Substitutions in a minibinder against a PTS EIIA domain

The target is the PTS EIIA type-1 domain of the Bacillus subtilis PTS system beta-glucoside-specific EIIBCA component.

Target sequence: DGVFSAGVMGKGFAIEPEEGEVVSPVRGSVTTIFKTKHAIGITSDQGAEILIHIGLDTVKLEGQWFTAHIKEGDKVAPGDPLVSFDLEQIKAAGYDVITPVIVTN

Starting binder sequence: SRVLPYRVSVEYDKKTLKIIPLVELNGEKVDPSDAKVDPTPGNRFLVTLPDPEGRRHFVVVDLAKLEKSPNGSVTRSGDRVRFTVDLDVVVDD

Computed backbone of the complex, before any changes:
Amino acid sequence: DGVFSAGVMGKGFAIEPEEGEVVSPVRGSVTTIFKTKHAIGITSDQGAEILIHIGLDTVKLEGQWFTAHIKEGDKVAPGDPLVSFDLEQIKAAGYDVITPVIVTN
Amino acid sequence: SRVLPYRVSVEYDKKTLKIIPLVELNGEKVDPSDAKVDPTPGNRFLVTLPDPEGRRHFVVVDLAKLEKSPNGSVTRSGDRVRFTVDLDVVVDD
């Protein structure tokens, strides 16, 4: 599976979370966290740029039901908590919680 | 393998965070409830593309790269961004 088009980035996978917590998949640093806290960028120690996007359309929640445990510049290791979210409330509001994890470089 | 040719058109208002996507597969409109476009940091968008077999394909569109590409276009006016991109998704047989 792949996409062949200039301007497109990324290979990865998606997780259907059973719990409302996202942890770092790698050792690296947090390069960005979206103001609404549903999207996180991490650069690994090996230079991979990773996007973690919690749910689809979830920017529309404007940060409701999301709690960040990190900020831009923080160092992280595999398993370190990044963002907690209220899985049940987000689903009850009609949002898909599938979480793409994509290497963007 | 086979190619699924999508065309993705997006209007995005950075002030309101509203996104209006239009996704076509083989020139046919995809159900808007199934096709999502999400703004992400760095002038990028996460695009979710449903296929006829019920799979979902996740791709990131980088506007800076798209502006340099013949297969898409980007226009900006104030807080509004409009882009169109042709995406050929290869599916394994």

All structures and binding effects described here are computed predictions, not measurements.

Step 1. The substitutions are F58→Y/D88→Y. In the starting baseline, binder F58 rests against target A14, I98 and P100, and D88 forms a backbone hydrogen bond with target F4. On a quick pass, the pair seems to hurt predicted binding, and it is dropped. Y58 bonds to the backbone of target G12 but leaves I98, while Y88 adds packing against F4. A hydroxyl may suit the nonpolar patch around binder position 58 poorly.

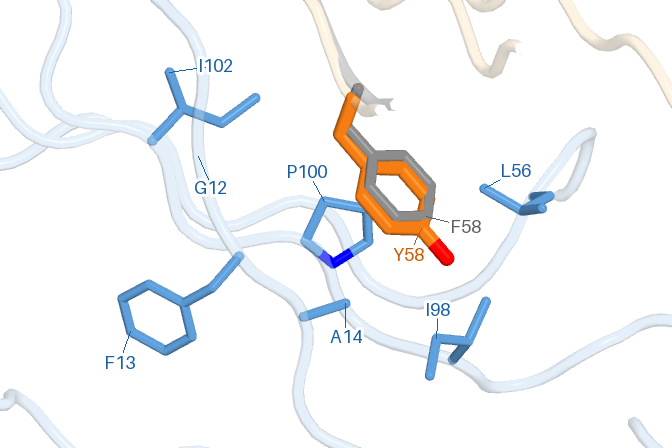
Binder F58→Y near target G12, A14, I98 and P100, with the old side chain gray, the new one orange and target residues blue. Only one of the repeated predictions is pictured each time, with dashes for its possible hydrogen bonds; a bond that most other predictions lack is treated as absent in the text.

Step 2. In T40→A/V81→I/D88→S, binder T40 touches target L51, V81 has no stable contact, and D88 bonds to target F4. If these substitutions are made, the binder is predicted to bind slightly better, so they enter the baseline. A40 keeps L51, I81 and S88 lack lasting contacts, and the backbone of binder P39 gains a hydrogen bond to target H38. Alanine may suit a leucine neighbor better than polar threonine does.

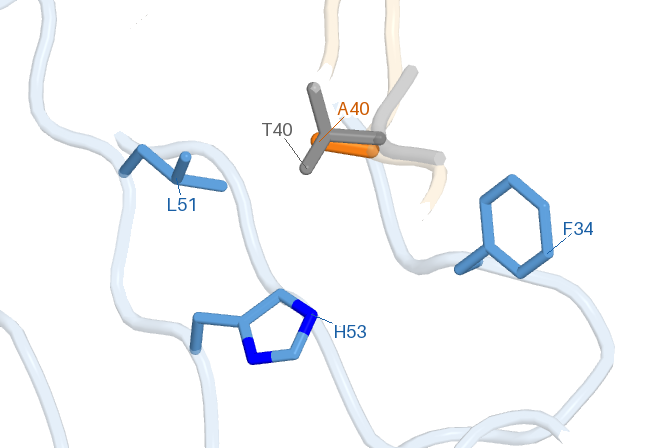
Binder T40→A near target F34, L51 and H53.

Step 3. Before K36→Y/H57→L, binder K36 touches target L56 and forms a salt bridge with D57, while binder H57 hydrogen-bonds to target S5. Once this variant is considered, binding is expected to increase, and it becomes the baseline. Y36 lies against target L56 and D57, and binder L57 has no regular partner. An aromatic ring may cover the target leucine well enough to outweigh the lost salt bridge.

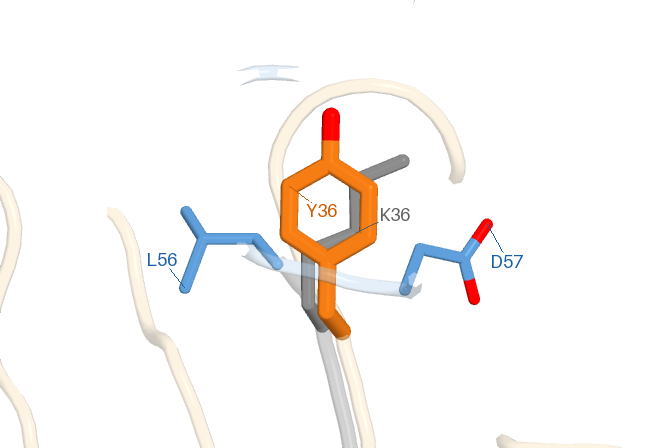
Binder K36→Y near target L56 and D57.

Step 4. Y36→K/R44→M alters binder Y36, on target L56 and D57, and binder R44, which pairs with target E49 and touches T104. At first look, the pair probably hurts predicted binding, and the baseline stands. K36 keeps both neighbors without a salt bridge, and M44 keeps only T104. Losing either the ring or the charge pair could be responsible.

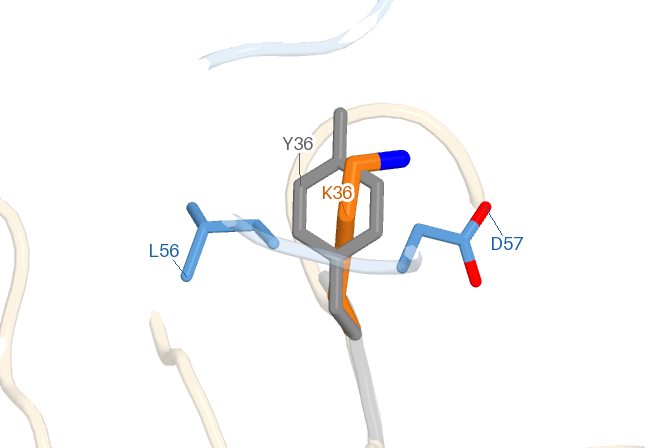
Binder Y36→K near target L56 and D57.

Step 5. L17→E/Y36→M/R44→Q changes the same two positions plus binder L17, which contacts target F34, K35 and V59. With these substitutions, the binder is predicted to bind worse, and none is kept. E17 forms a salt bridge with K35 but leaves F34 and V59, M36 retains its neighbors, Q44 loses target E49, and the binder shifts. The new charge pair may be a poor exchange for hydrophobic contact.

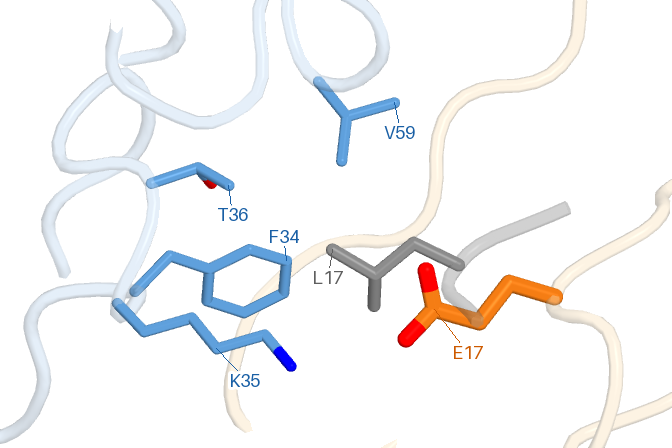
Binder L17→E near target F34, K35 and V59.

Step 6. In P41→R/F58→W/D62→L, binder P41 sits against target T32, F34, A39 and I40, and binder F58 against target L56, I98 and P100. D62 has no persistent contact. For this variant, binding is expected to fall far below the baseline, which stands. The binder cannot be placed reliably, so contacts offer no explanation, though arginine and tryptophan may overfill their sites.

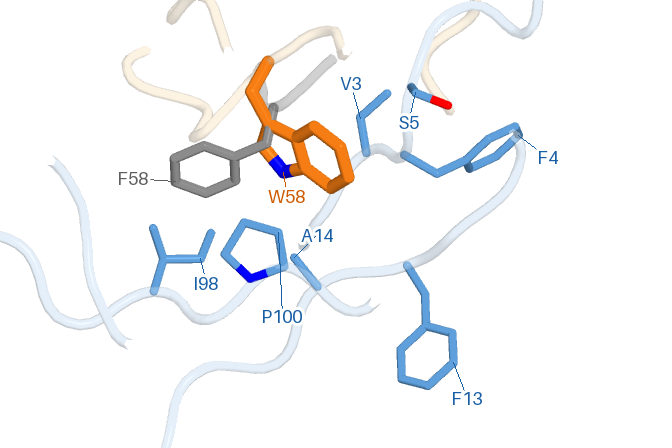
Binder F58→W near target F4, A14, I98 and P100, with the old binder laid onto the new pose.

Step 7. Before Y12→M/L46→Q/R55→L, binder Y12 grazes target F34, L46 contacts target H53, and R55 has no stable partner. On a quick pass, the set seems to hurt predicted binding severely, and it is discarded. No dependable binding geometry emerges. A penalty for making position 46 polar is plausible but remains conjecture.

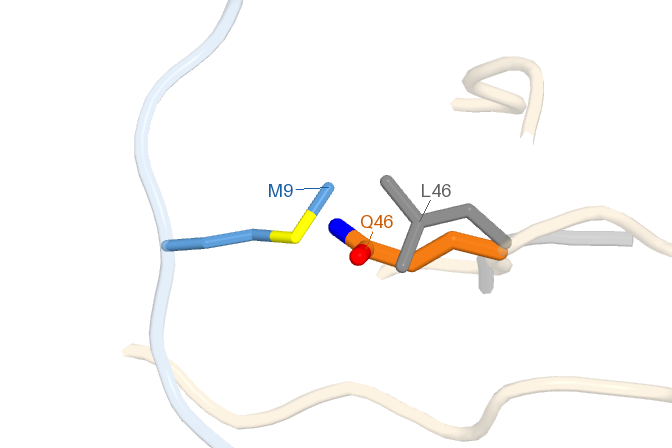
Binder L46→Q with target M9, the old binder overlaid on the new pose.

Step 8. R44→M/S73→T replaces binder R44, which meets target E49 and T104, and S73, which makes no lasting contact. If both are made, the binder is predicted to bind slightly better, and both are carried forward. M44 keeps T104 without the E49 salt bridge, and T73 gains no partner. That bridge appears dispensable, suggesting that the probable loss in step 4 comes from removing Y36.

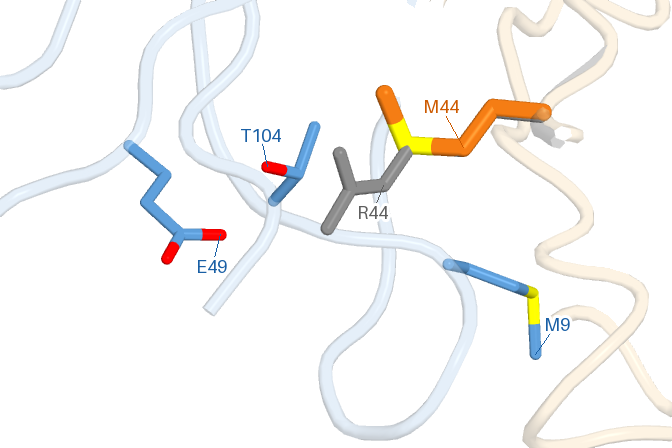
Binder R44→M near target M9, E49 and T104.

Step 9. Y36→K/L57→H restores two starting residues. Binder Y36 covers target L56 and D57, while binder L57 has no regular contact. With this variant, binding is expected to decrease relative to the baseline, which is retained. K36 regains the salt bridge to D57 but leaves L56, and binder H57 bonds to the backbone of target G2. As in step 3, the tyrosine's packing may be worth more than these polar contacts.

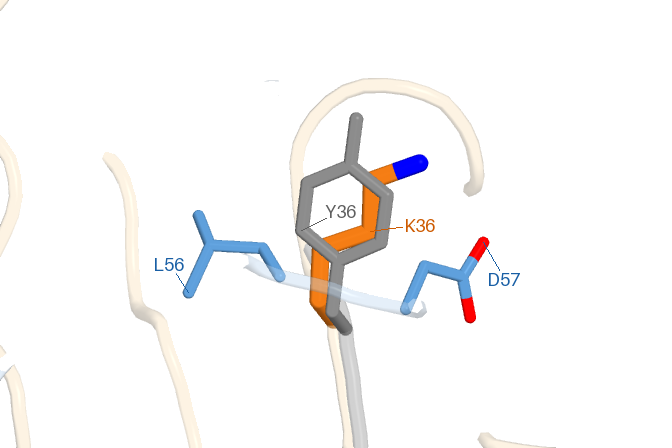
Binder Y36→K beside target L56 and D57.

Step 10. In L17→G/Y36→K, binder L17 touches target F34, K35 and V59, and Y36 touches target L56 and D57. At first look, the pair seems to weaken predicted binding greatly, and it is dropped. K36 keeps its neighbors, but G17 holds none, and binder P39 loses target F34, H38 and V59. The leucine may both cover this hydrophobic patch and help seat P39.

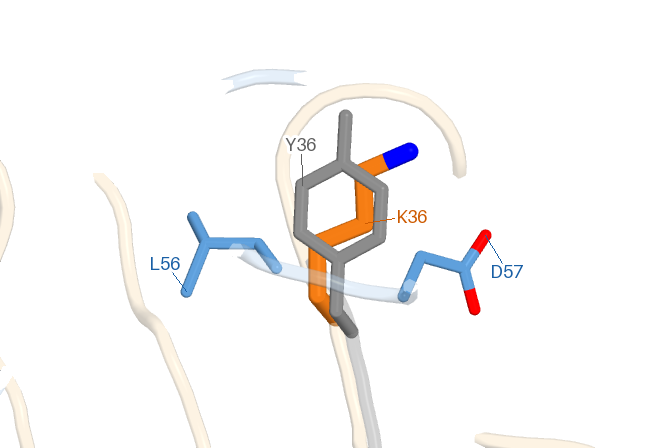
Binder Y36→K with target L56 and D57.

Step 11. Y36→K/L57→V/D92→W changes binder Y36, on target L56 and D57, and two residues without stable contacts. If this set is introduced, the binder is predicted to bind far worse, so the baseline stays. K36 pairs with D57 but leaves L56, V57 reaches target A6, and W92 finds no partner. Binder F58 also loses target I98. Reduced hydrophobic packing may contribute, but does not clearly explain so large a drop.

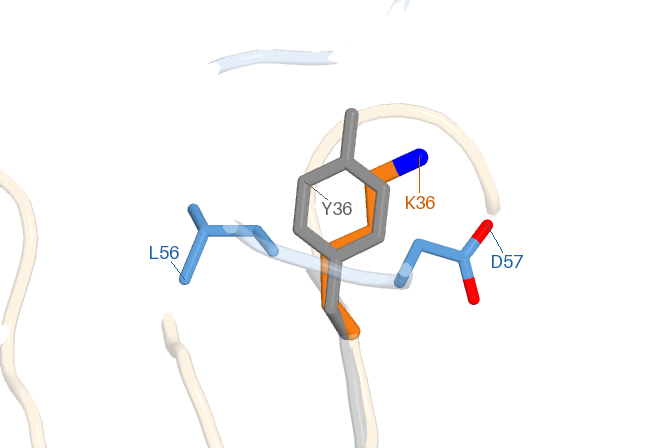
Binder Y36→K alongside target L56 and D57.

Step 12. Before D38→N/V60→F, binder D38 touches target H53 and hydrogen-bonds to the backbone of target D57, despite their like charges. Binder V60 rests on target I102 and T104. Once this variant is considered, binding is expected to decrease sharply, and it is set aside. The binder's placement becomes too uncertain to assign contacts. Phenylalanine may be too bulky here, outweighing any relief of charge repulsion.

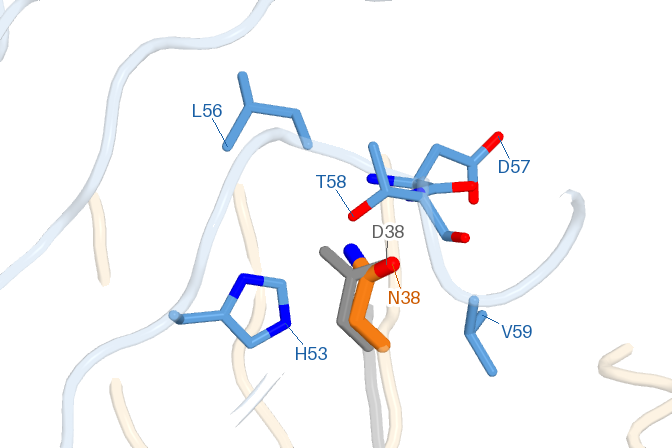
Binder D38→N near target H53, L56 and D57.

Step 13. In T48→V/L57→F/S88→D, binder T48 only brushes target L56, and the other two lack lasting contacts. On a quick pass, the set seems to hurt predicted binding, and it is not adopted. V48 engages target L56, F57 meets target G2 and F4, and D88 grazes target M9. Binder F58 loses L56, so the added packing may come at the expense of an existing fit.

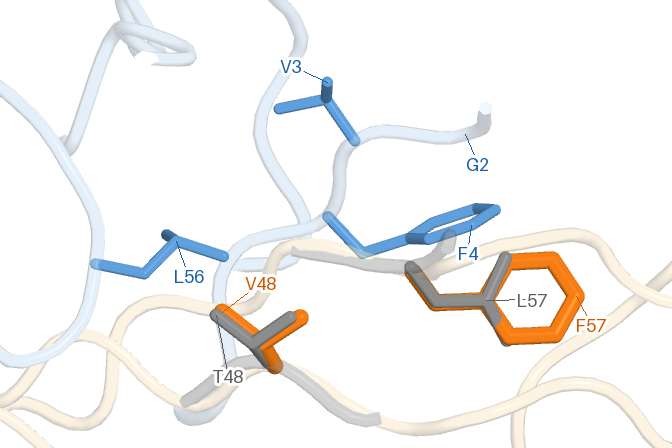
Binder T48→V/L57→F near target G2, F4 and L56.

Step 14. L46→H/S88→T alters binder L46, against target H53, and the unengaged S88. If the pair is introduced, the binder is predicted to bind far worse, leaving the baseline unchanged. H46 touches target H53 and P100, and T88 brushes target M9, while binder R56 and V60 lose target I98 and T104, respectively. Consistent with step 7, position 46 may tolerate polar groups poorly.

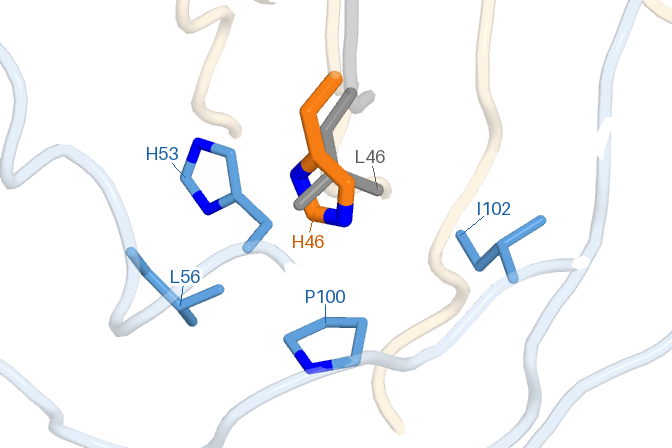
Binder L46→H near target H53, L56, P100 and I102.

Step 15. Before R56→Y/S88→L, binder R56 forms a salt bridge with target D96 and touches I98, while S88 has no stable partner. For this variant, binding is expected to decrease, and the baseline is kept. Y56 contacts target L56 instead, and L88 skims target V8. Losing the charge pair with D96 is a plausible cause.

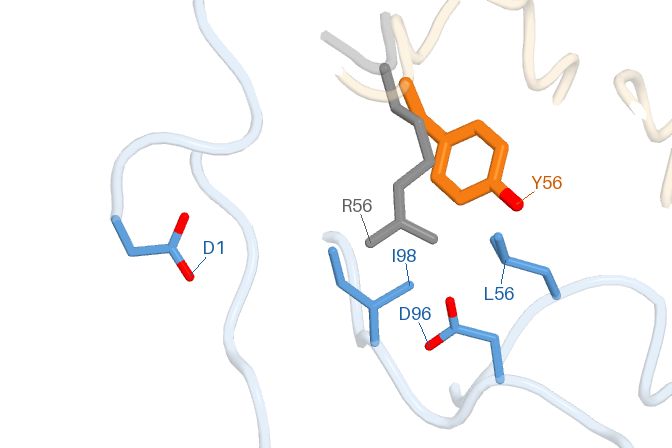
Binder R56→Y near target L56, D96 and I98.

The best design comes from step 8 and carries K36→Y/T40→A/R44→M/H57→L/S73→T/V81→I/D88→S. It is predicted to bind far better than the start, with moderate confidence in its modelled interface.

Final binder sequence: SRVLPYRVSVEYDKKTLKIIPLVELNGEKVDPSDAYVDPAPGNMFLVTLPDPEGRRLFVVVDLAKLEKSPNGTVTRSGDRIRFTVDLSVVVDD

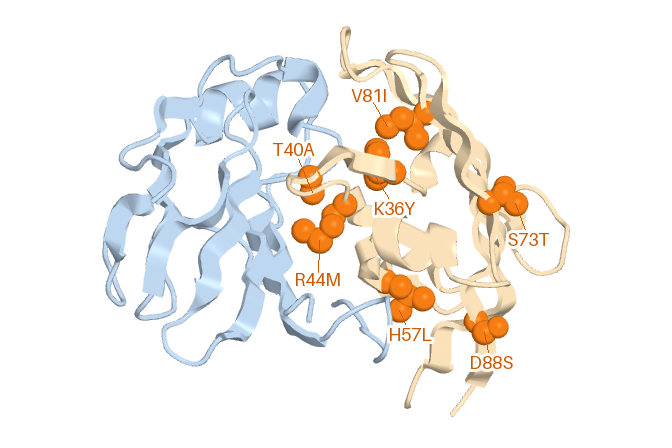
The final complex, with the target pale blue, the binder pale orange and side chains that differ from the start as orange spheres.

The predictions favor a largely nonpolar binder sheet, although no substitution is tested alone. Target F34 and V59 suit leucine at binder position 17 and proline at 39, with P41 also on F34 and a small alanine at 40 against target L51. Tyrosine at 36 covers target L56 and D57, leucine at 46 meets target H53, and phenylalanine at 58 fills the patch around target A14, I98 and P100. Valine at 60 and methionine at 44 suit target T104. Among polar contacts, the favored design retains binder R56 with target D96, and binder D38 with the backbone of target D57. The predictions disfavor variants with lysine at 36, glycine or glutamate at 17, polar residues at 46, or larger side chains at 41, 58 and 60.